Student: How does an antibody grip a site where aromatic and aliphatic side chains sit among charges of both signs and exposed backbone? The target is a 4-vinyl reductase 4VR domain-containing protein from Candidatus Marsarchaeota group 2.

Its sequence is: MLELLVREIESDDAGRASRYMKGVAKRLARELLGKRATTVGVKEAADLLNNLGFHTSYSETDGEATITSANCILRRLALKHSTQVCSGLHTWLIEELTGKGSVKLERCMAYGDEVCVHTVPFPNRVAN

The starting antibody Fv is: VH: QVQLVQSGAEVKKPGASVKLSCKASGYTFTSYTMHWVRQAPGQSLEWLGWIVPSTGGTQYSQKFQDRVTITRDTSARTSYMELSSLRSGDTAVYFCARAIKKGGRPAFDYWGKGTLVTVSS VL: DIQMTQSPDSLAVSLGERATINCKSSQSLYQEGMRKEFLAWYQQKPGQPPKVLIYWASTRYSGVPDRFSASGSGTDFTLTISSLQAADVAVYYCHQSLQPPLTFGQGTKVEIK

Predicted starting complex, target first:
């Protein structure tokens, strides 16, 4: 699976590589969700990512949730081949688990950050 | 105030090794990724690698992978860069540079003054 | 490796006039997850280390004068000095940080005409 992803990323067809990464994220999310009929909240998504070894934690601020990952299981692959793998696949996995768009990568260990940080906006959340 | 103080100039023969130091002050050393970059006379800048001081994790340019080692001593707030099997093409000024504390570390905001390494027969 | 190509190699501009430096990368520098262009600009004077001017393609580093601005996306980027001053005589480098090895352009020397 990861070897096929690397071959697509190293090709000159960025559109095909992006579609393949989205497909991988969809399949991983389906497996993590198991028998659940629907997507999960951001906190539960962080717990599911923890089961893959990302060492995730969850927090909230005004209008958004934050997922912090202390271990990027894709970091070696990203640094060796393409850093788009780590940020693209990880970000889309969170989107697939939660059903949320607009997930943003704020920090990434593949660029020398200490941890990976994603933010997920809460629609209709007002300041406390 | 942020300072990066680098070790003094070195003159080496081909085949030798050099170990340069970069002592940081004025900021939390473990919070900022440190890079090593060189510049040969009259040439552009060439990236050698980085170290994440909190973990010691490194990334090297593949060109230098077999010859470069970047380390740090967190209690001394110092990063080191060792380059082995020196050749005349390694003659350059070697800089340490701190990555900006923005997500993705997109730039280097403070640089040491550089250490000249001269490799000659 | 991502190649970075600047143009021109050198540029002579009268005091108070506009200087424009172009940078082209061999691959897009847009990071989709961070939604940022991983392109920076540095100024370097003789005998000195580089100083950062711009990061994320267009964000001016703190303390950098307003006459420095930058734009661009994908593979094409521009640094502009709106009114050249004597202190701006230097070599300017673009730099990508999207993918190791991190790489720099060959530099553009800016002089007073």
């Amino acid at each position: 699976m990861l070897e096929l992803l690397v071959r697509e990323i190293e090709s000159d067809d960025a559109g095909r590589a992006s579609r393949y990464m989205k497909g991988v994220a969809k399949r991983l999310a389906r497996e993590l969700l198991g028998k659940r009929a629907t997507t999960v909240g951001v906190k539960e998504a962080a717990d599911l990512l923890n089961n893959l070894g990302f060492h995730t934690s969850y927090s909230e601020t005004d209008g958004e949730a934050t997922i912090t990952s202390a271990n990027c299981i894709l970091r070696r692959l990203a640094l060796k081949h393409s850093t788009q793998v780590c940020s693209g696949l990880h970000t889309w996995l969170i989107e697939e688990l939660t059903g949320k768009g607009s997930v943003k990568l704020e920090r990434c260990m593949a660029y020398g950050d200490e941890v990976c940080v994603h933010t997920v906006p809460f629609p209709n959340r007002v300041a406390n | 105030q942020v300072q990066l103080v680098q070790s003094g100039a070195e003159v080496k023969k081909p085949g030798a090794s050099v170990k340069l130091s970069c002592k940081a002050s004025g900021y939390t050393f473990t919070s900022y990724t440190m890079h090593w970059v060189r510049q040969a006379p009259g040439q552009s800048l060439e990236w050698l690698g980085w170290i994440v001081p909190s973990t010691g994790g490194t990334q090297y340019s593949q060109k230098f992978q077999d010859r470069v080692t970047i380390t740090r001593d967190t209690s001394a707030r110092t990063s080191y860069m060792e380059l082995s099997s020196l050749r005349s093409g390694d003659t350059a000024v070697y800089f340490c540079a701190r990555a900006i504390k923005k997500g993705g570390r997109p730039a280097f905001d403070y640089w040491g003054k550089g250490t000249l390494v001269t490799v000659s027969s | 490796d991502i190649q970075m190509t600047q143009s021109p190699d050198s540029l002579a501009v009268s005091l108070g006039e506009r200087a424009t430096i172009n940078c082209k990368s061999s691959q897009s520098l847009y990071q989709e997850g961070m939604r940022k262009e991983f392109l920076a600009w540095y100024q370097q004077k003789p005998g000195q280390p580089p100083k950062v001017l711009i990061y994320w393609a267009s964000t001016r580093y703190s303390g950098v004068p307003d006459r420095f601005s930058a734009s661009g996306s994908g593979t094409d980027f521009t640094l502009t000095i709106s009114s050249l001053q004597a202190a701006d005589v230097a070599v300017y480098y673009c730099h990508q940080s999207l993918q190791p090895p991190l790489t720099f352009g060959q530099g553009t020397k800016v002089e007073i005409k």

Tutor: It has to cover nonpolar surface while giving buried polar groups a partner. All structures and binding effects here come from computational prediction, not measurement. H: and L: mark the binder's heavy and light chains, target residues have no prefix, and numbering is sequential along each chain. Each variant is compared with the reference, the best design so far.

Student: L:Met34, in CDR-L1, lies against Leu105, Arg107, Cys108 and Tyr111. What is the expected effect of L:M34K?

Tutor: It is expected to diminish binding greatly. No reliable bound arrangement emerges, so the new contacts are unknown. A likely problem is placing a positive charge against nonpolar surface, close to Arg107.

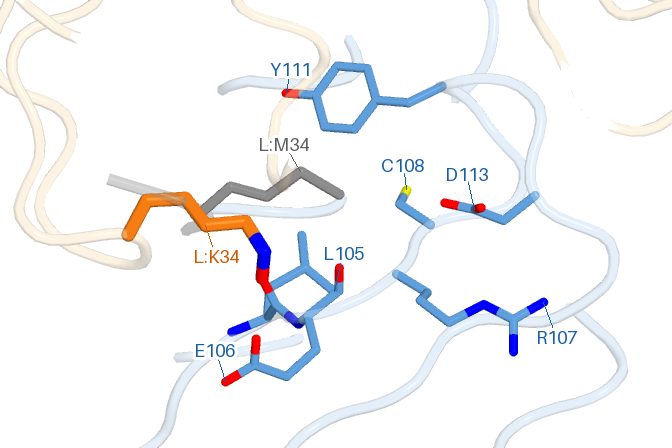
L:M34K near Leu105, Arg107 and Tyr111, with the old side chain gray, the new one orange and target residues blue. Here and below, any dashes link polar atoms that lie close in one sampled model; the text goes by what most predictions agree on, which may be fewer bonds.

Student: H:Arg105, in CDR-H3, forms a salt bridge with Asp113 but sits near the like-charged Arg107. In what direction, if any, would H:R105K move binding?

Tutor: Predicted binding stays about level, so the reference stands. Lysine keeps the salt bridge, which may make it an adequate substitute.

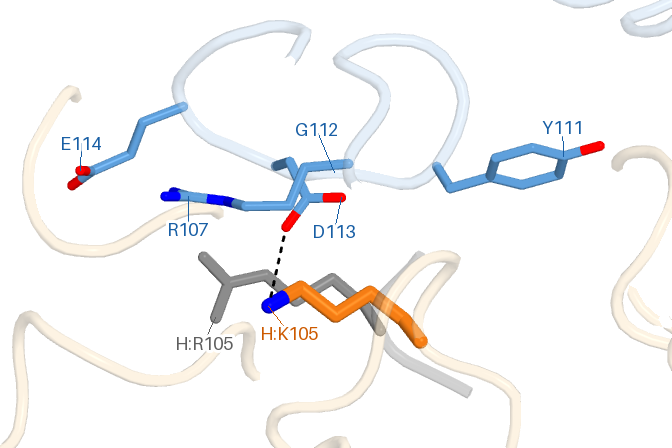
H:R105K beside Arg107 and Asp113.

Student: L:Gly33 makes a backbone-to-backbone hydrogen bond with Leu105. Does L:G33P make the binder stickier?

Tutor: Yes, it is predicted to be stickier, and this variant becomes the reference. Proline keeps that bond and nestles against Thr91, Trp92 and Leu105. Next door, L:Glu32 gains a hydrogen bond to Ser18 and a salt bridge with Lys22, although L:Met34 leaves Arg107 and Cys108. The ring probably covers nonpolar surface that glycine leaves bare.

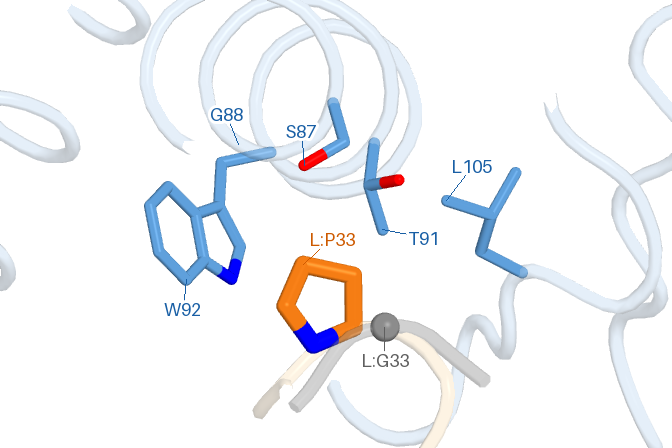
L:G33P beside Thr91, Trp92 and Leu105.

Student: L:Met34 now touches Leu105, Glu106 and Tyr111. What would you expect from L:M34F?

Tutor: Expect much weaker binding. Phenylalanine keeps those neighbours and adds Arg107 and Cys108, while L:Arg35 loses its hydrogen bond to the Ser102 backbone. The rigid ring may nudge the loop out of place despite touching more of the target.

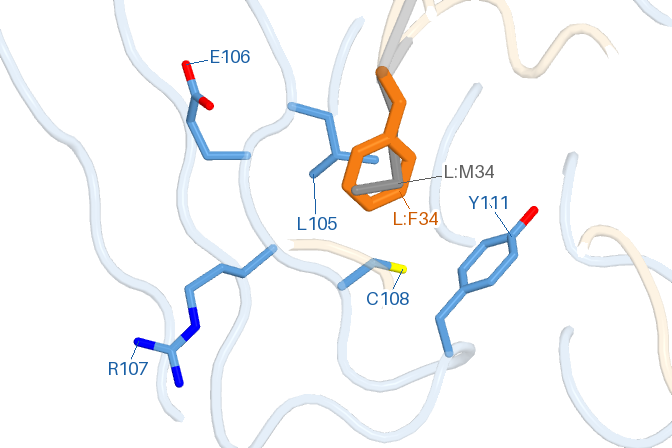
L:M34F among Leu105, Arg107, Cys108 and Tyr111.

Student: H:Gly57, in CDR-H2, has no consistent contact with the target. Summarise the binding consequence of H:G57E.

Tutor: Enhanced binding is predicted, and the mutation joins L:G33P in the reference. Glutamate rests against Arg75 and forms a salt bridge with it, and H:Gln59 gains a hydrogen bond to the Leu79 backbone. Pairing with that helical arginine seems to outweigh losses elsewhere, including the hydrogen bond from H:Thr33 to Gly112 and the salt bridge from H:Arg105 to Glu114.

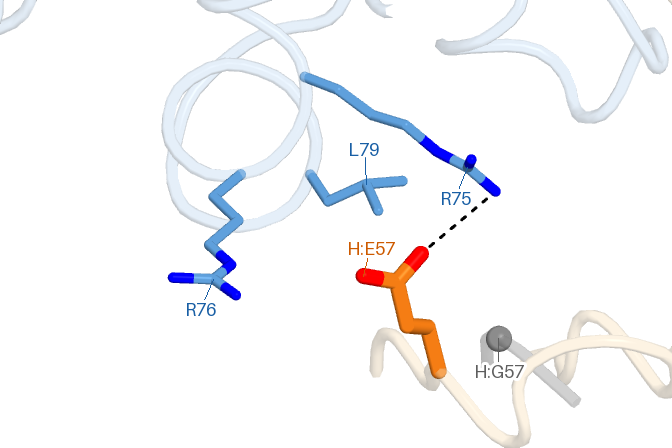
H:G57E beside Arg75, Arg76 and Leu79.

Student: L:Phe38, in CDR-L1, leans on Tyr111. What effect is expected of L:F38V?

Tutor: It is expected to diminish binding sharply. The complex cannot be placed with confidence, but valine is plausibly too short to replace a ring against the tyrosine.

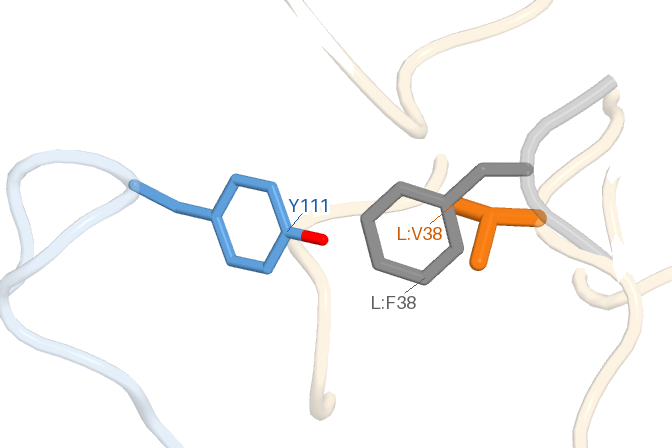
L:F38V next to Tyr111.

Student: Which way, if any, would L:F38H move binding, given that same contact with Tyr111?

Tutor: Downward, in the prediction. Histidine still meets Tyr111, but L:Gln31 stops packing against that tyrosine and L:Met34 loses Glu106. Both substitutions suggest that a large, nonpolar ring suits this spot, and phenylalanine stays.

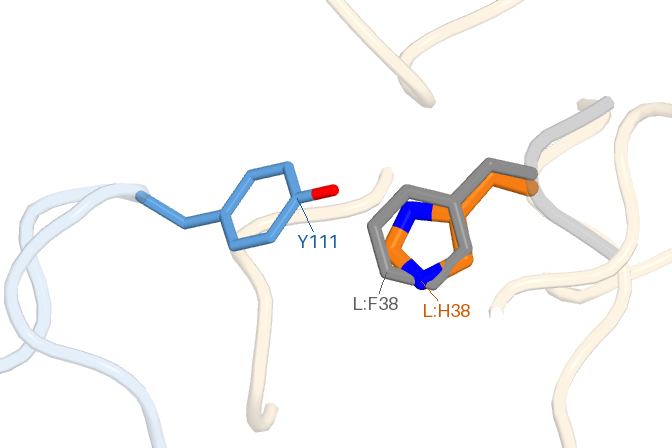
L:F38H next to Tyr111.

Student: H:Arg105 now touches Gly112 and hydrogen-bonds to its backbone, besides pairing with Asp113. Does H:R105V make the binder stickier?

Tutor: No, it is modelled as about equally sticky. Valine gives up those interactions and settles against Tyr111, which L:Phe38 no longer contacts. Perhaps the new packing and relief from Arg107 repulsion offset the losses, or perhaps the salt bridge contributes little.

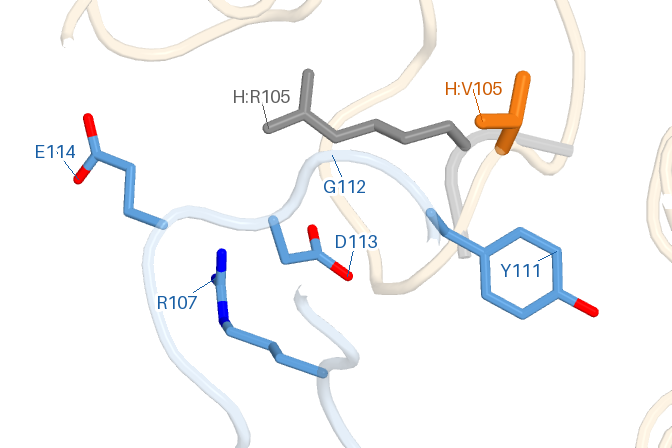
H:R105V near Tyr111, Gly112 and Asp113.

Student: L:Leu98, in CDR-L3, rests on Gln84, and its backbone hydrogen-bonds to Thr83 and Tyr111. What would you expect from L:L98I?

Tutor: Expect roughly unchanged binding. Isoleucine drops the Thr83 bond but keeps the other contacts, so a similar hydrophobic side chain appears sufficient. The reference retains leucine.

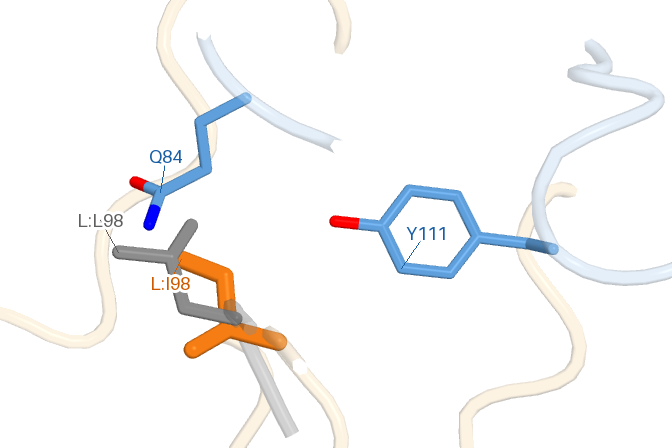
L:L98I beside Gln84 and Tyr111.

Student: With H:Glu57 in place, L:Met34 still touches Leu105, Glu106 and Tyr111. Sum up the consequence of L:M34F in this background.

Tutor: Reduced binding is predicted. The ring again reaches Arg107 and Cys108, and L:Arg35 again loses its bond to Ser102, while L:Pro33 also leaves Ser87. The repetition supports the idea that extra bulk here disturbs the neighbouring residues.

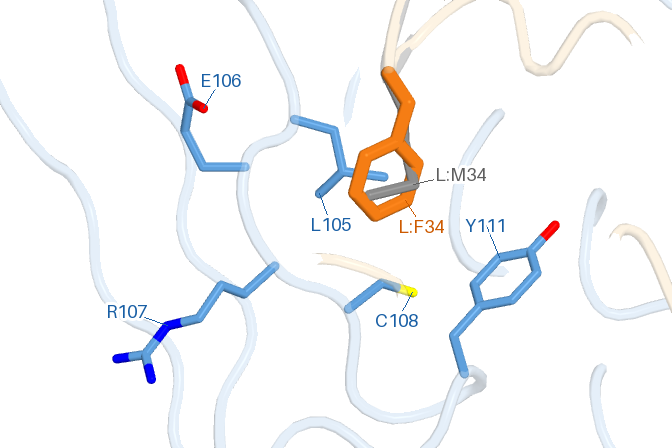
L:M34F with Leu105, Glu106, Arg107 and Tyr111.

Student: H:Glu57 lies along Arg75 and pairs with its charge. What is the expected effect of H:E57D?

Tutor: It is expected to have little effect, so glutamate stays. The shorter aspartate loses the packing but holds the salt bridge, which suggests that charge matters more than length here.

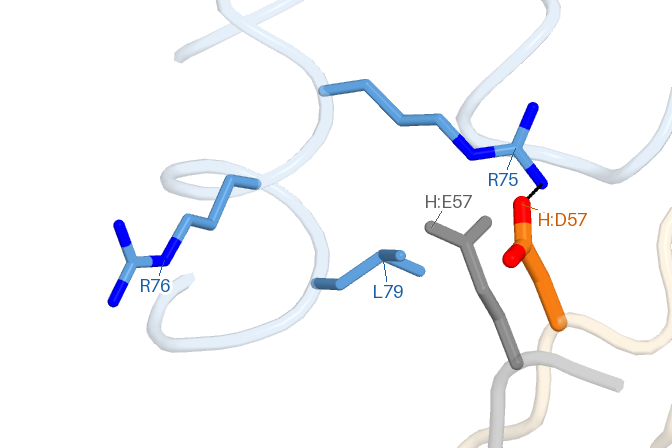
H:E57D beside Arg75, Arg76 and Leu79.

Student: L:Glu32 hydrogen-bonds to Ser18, pairs with Lys22 and lies against Trp92. Where, if anywhere, would L:E32D move binding?

Tutor: Steeply downward, as computed. Aspartate loses both polar partners and only grazes Trp92. L:Pro33 also comes away from Trp92, and H:Thr33 from Gly112. The charge is unchanged, so this position probably depends on the reach of glutamate's extra methylene.

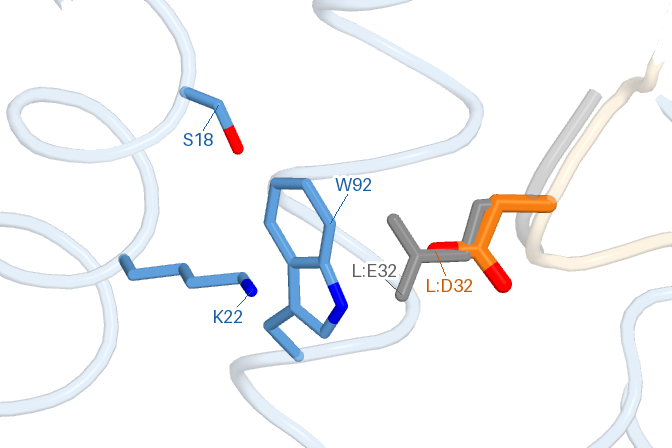
L:E32D near Ser18, Lys22 and Trp92.

Student: Does L:M34I, replacing the methionine against Leu105, Glu106 and Tyr111, make the binder stickier?

Tutor: No, it is predicted to be far less sticky, and there is no trustworthy complex to inspect. Isoleucine is hydrophobic and similar in size, so its branch next to the backbone may be the trouble.

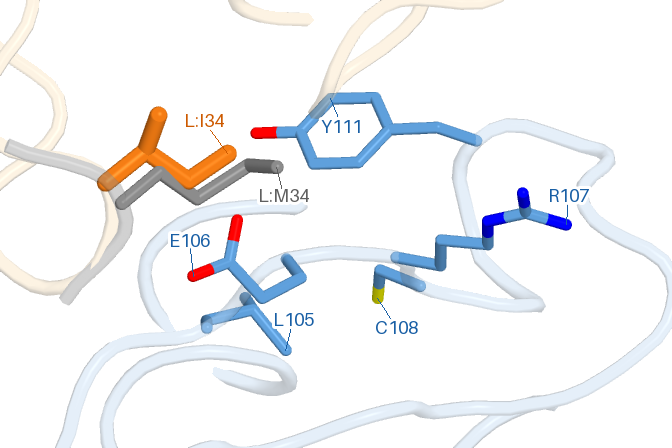
L:M34I among Leu105, Glu106 and Tyr111.

Student: H:Arg105 engages Gly112 and the charge of Asp113. What should I expect from H:R105Q?

Tutor: Expect about the same binding, leaving the reference as it is. Glutamine preserves the Gly112 contacts and replaces the salt bridge with a hydrogen bond to Asp113. Together with lysine and valine, it suggests that positive charge is optional here.

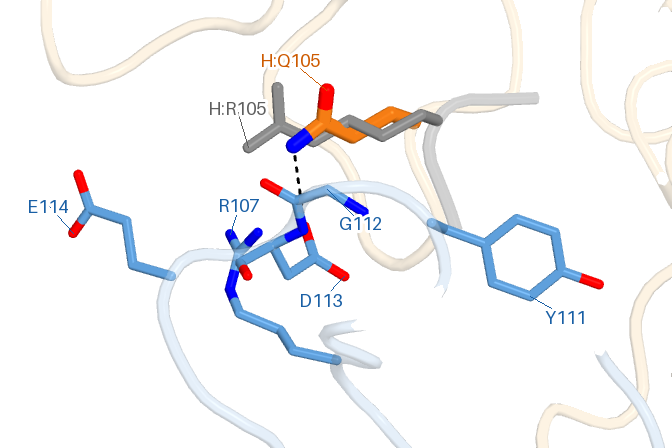
H:R105Q near Arg107, Gly112 and Asp113.

Student: L:Leu98 contacts Gln84 and has backbone bonds to Thr83 and Tyr111. Summarise the consequence of L:L98Q.

Tutor: Reduced binding, by the prediction. Both backbone bonds survive, but the Gln84 contact goes, as do those of H:Trp50 with Tyr111 and L:Arg35 with Ser102. Since isoleucine is tolerated, nonpolar packing seems to be what this side chain supplies.

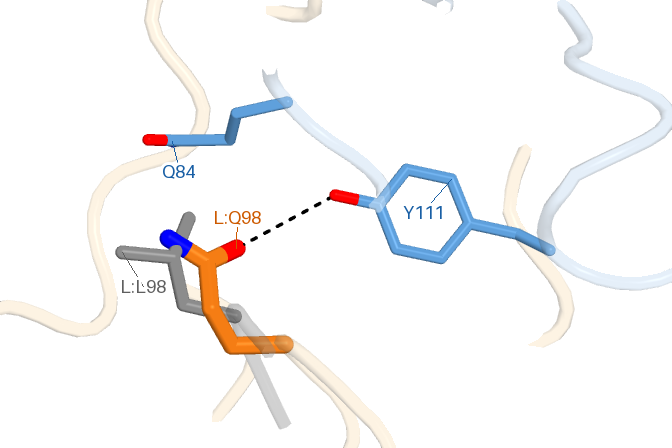
L:L98Q beside Gln84 and Tyr111.

Student: L:Pro33 sits against Ser87, Thr91, Trp92 and Leu105, with its backbone bonded to Leu105. What is the expected effect of L:P33W?

Tutor: It is expected to make little difference, so proline stays. Tryptophan keeps those contacts and extends to Met21, Gln84 and Gly88, but L:Glu32 loses Ser18 and Lys22. The added packing may simply compensate for the lost polar interactions.

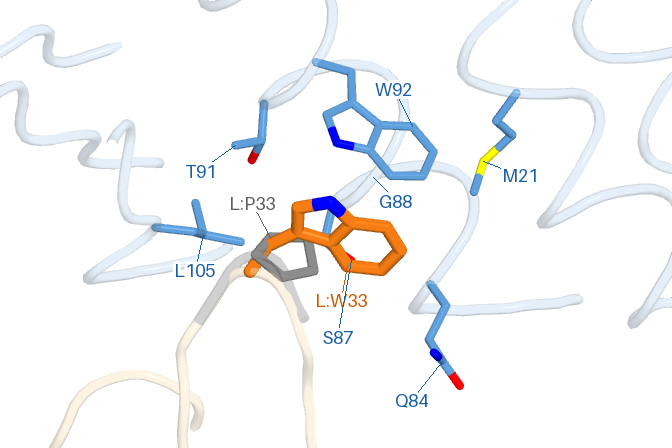
L:P33W among Met21, Thr91, Trp92 and Leu105.

Student: Take L:Met34, against Leu105, Glu106 and Tyr111. In what direction, if any, would L:M34V move binding?

Tutor: Predicted binding falls a long way, and no dependable binding geometry appears. Valine branches like isoleucine and is shorter still. All the substitutions here are consistent with a space that suits a slender, flexible, uncharged chain.

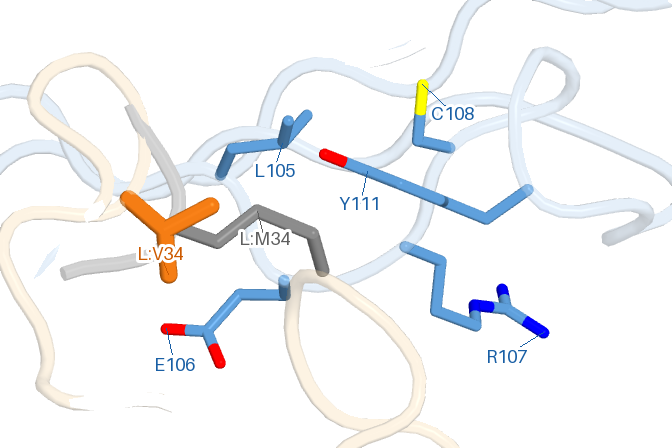
L:M34V among Leu105, Glu106 and Tyr111.

Student: Which design comes out best overall?

Tutor: The one carrying L:G33P/H:G57E. It is predicted to bind far better than the start, with moderate confidence in the modelled interface.

Its sequence is: VH: QVQLVQSGAEVKKPGASVKLSCKASGYTFTSYTMHWVRQAPGQSLEWLGWIVPSTGETQYSQKFQDRVTITRDTSARTSYMELSSLRSGDTAVYFCARAIKKGGRPAFDYWGKGTLVTVSS VL: DIQMTQSPDSLAVSLGERATINCKSSQSLYQEPMRKEFLAWYQQKPGQPPKVLIYWASTRYSGVPDRFSASGSGTDFTLTISSLQAADVAVYYCHQSLQPPLTFGQGTKVEIK

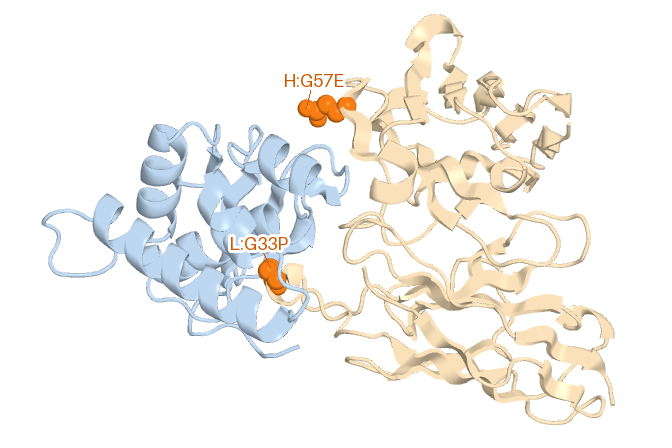
The whole final complex, with the target pale blue, the binder pale orange and the side chains of L:G33P/H:G57E as orange spheres.

Student: So what does this target want from a binder?

Tutor: The predictions favor a closely fitted CDR-L1 across Trp92, Leu105 and Tyr111. That means glutamate at L:32, long enough to reach Ser18 and Lys22, and a residue at L:33 that covers nonpolar surface while keeping the backbone bond to Leu105. Proline does this, and tryptophan does about as well. Methionine is preferred at L:34 and phenylalanine at L:38.

Beyond that loop, they favor either acidic residue at H:57, facing Arg75, and leucine or isoleucine at L:98, against Gln84. H:105 tolerates positive, neutral polar and small hydrophobic side chains. H:Trp50, L:Gln31 and L:Arg35 also line the interface, though no variant probes them directly.

They argue against charge, branching or an aromatic ring at L:34, a shorter acid at L:32, a smaller or more polar residue at L:38, and a polar amide at L:98. More contacts alone do not assure better predicted binding, because a side chain that gains them may cost its neighbours theirs.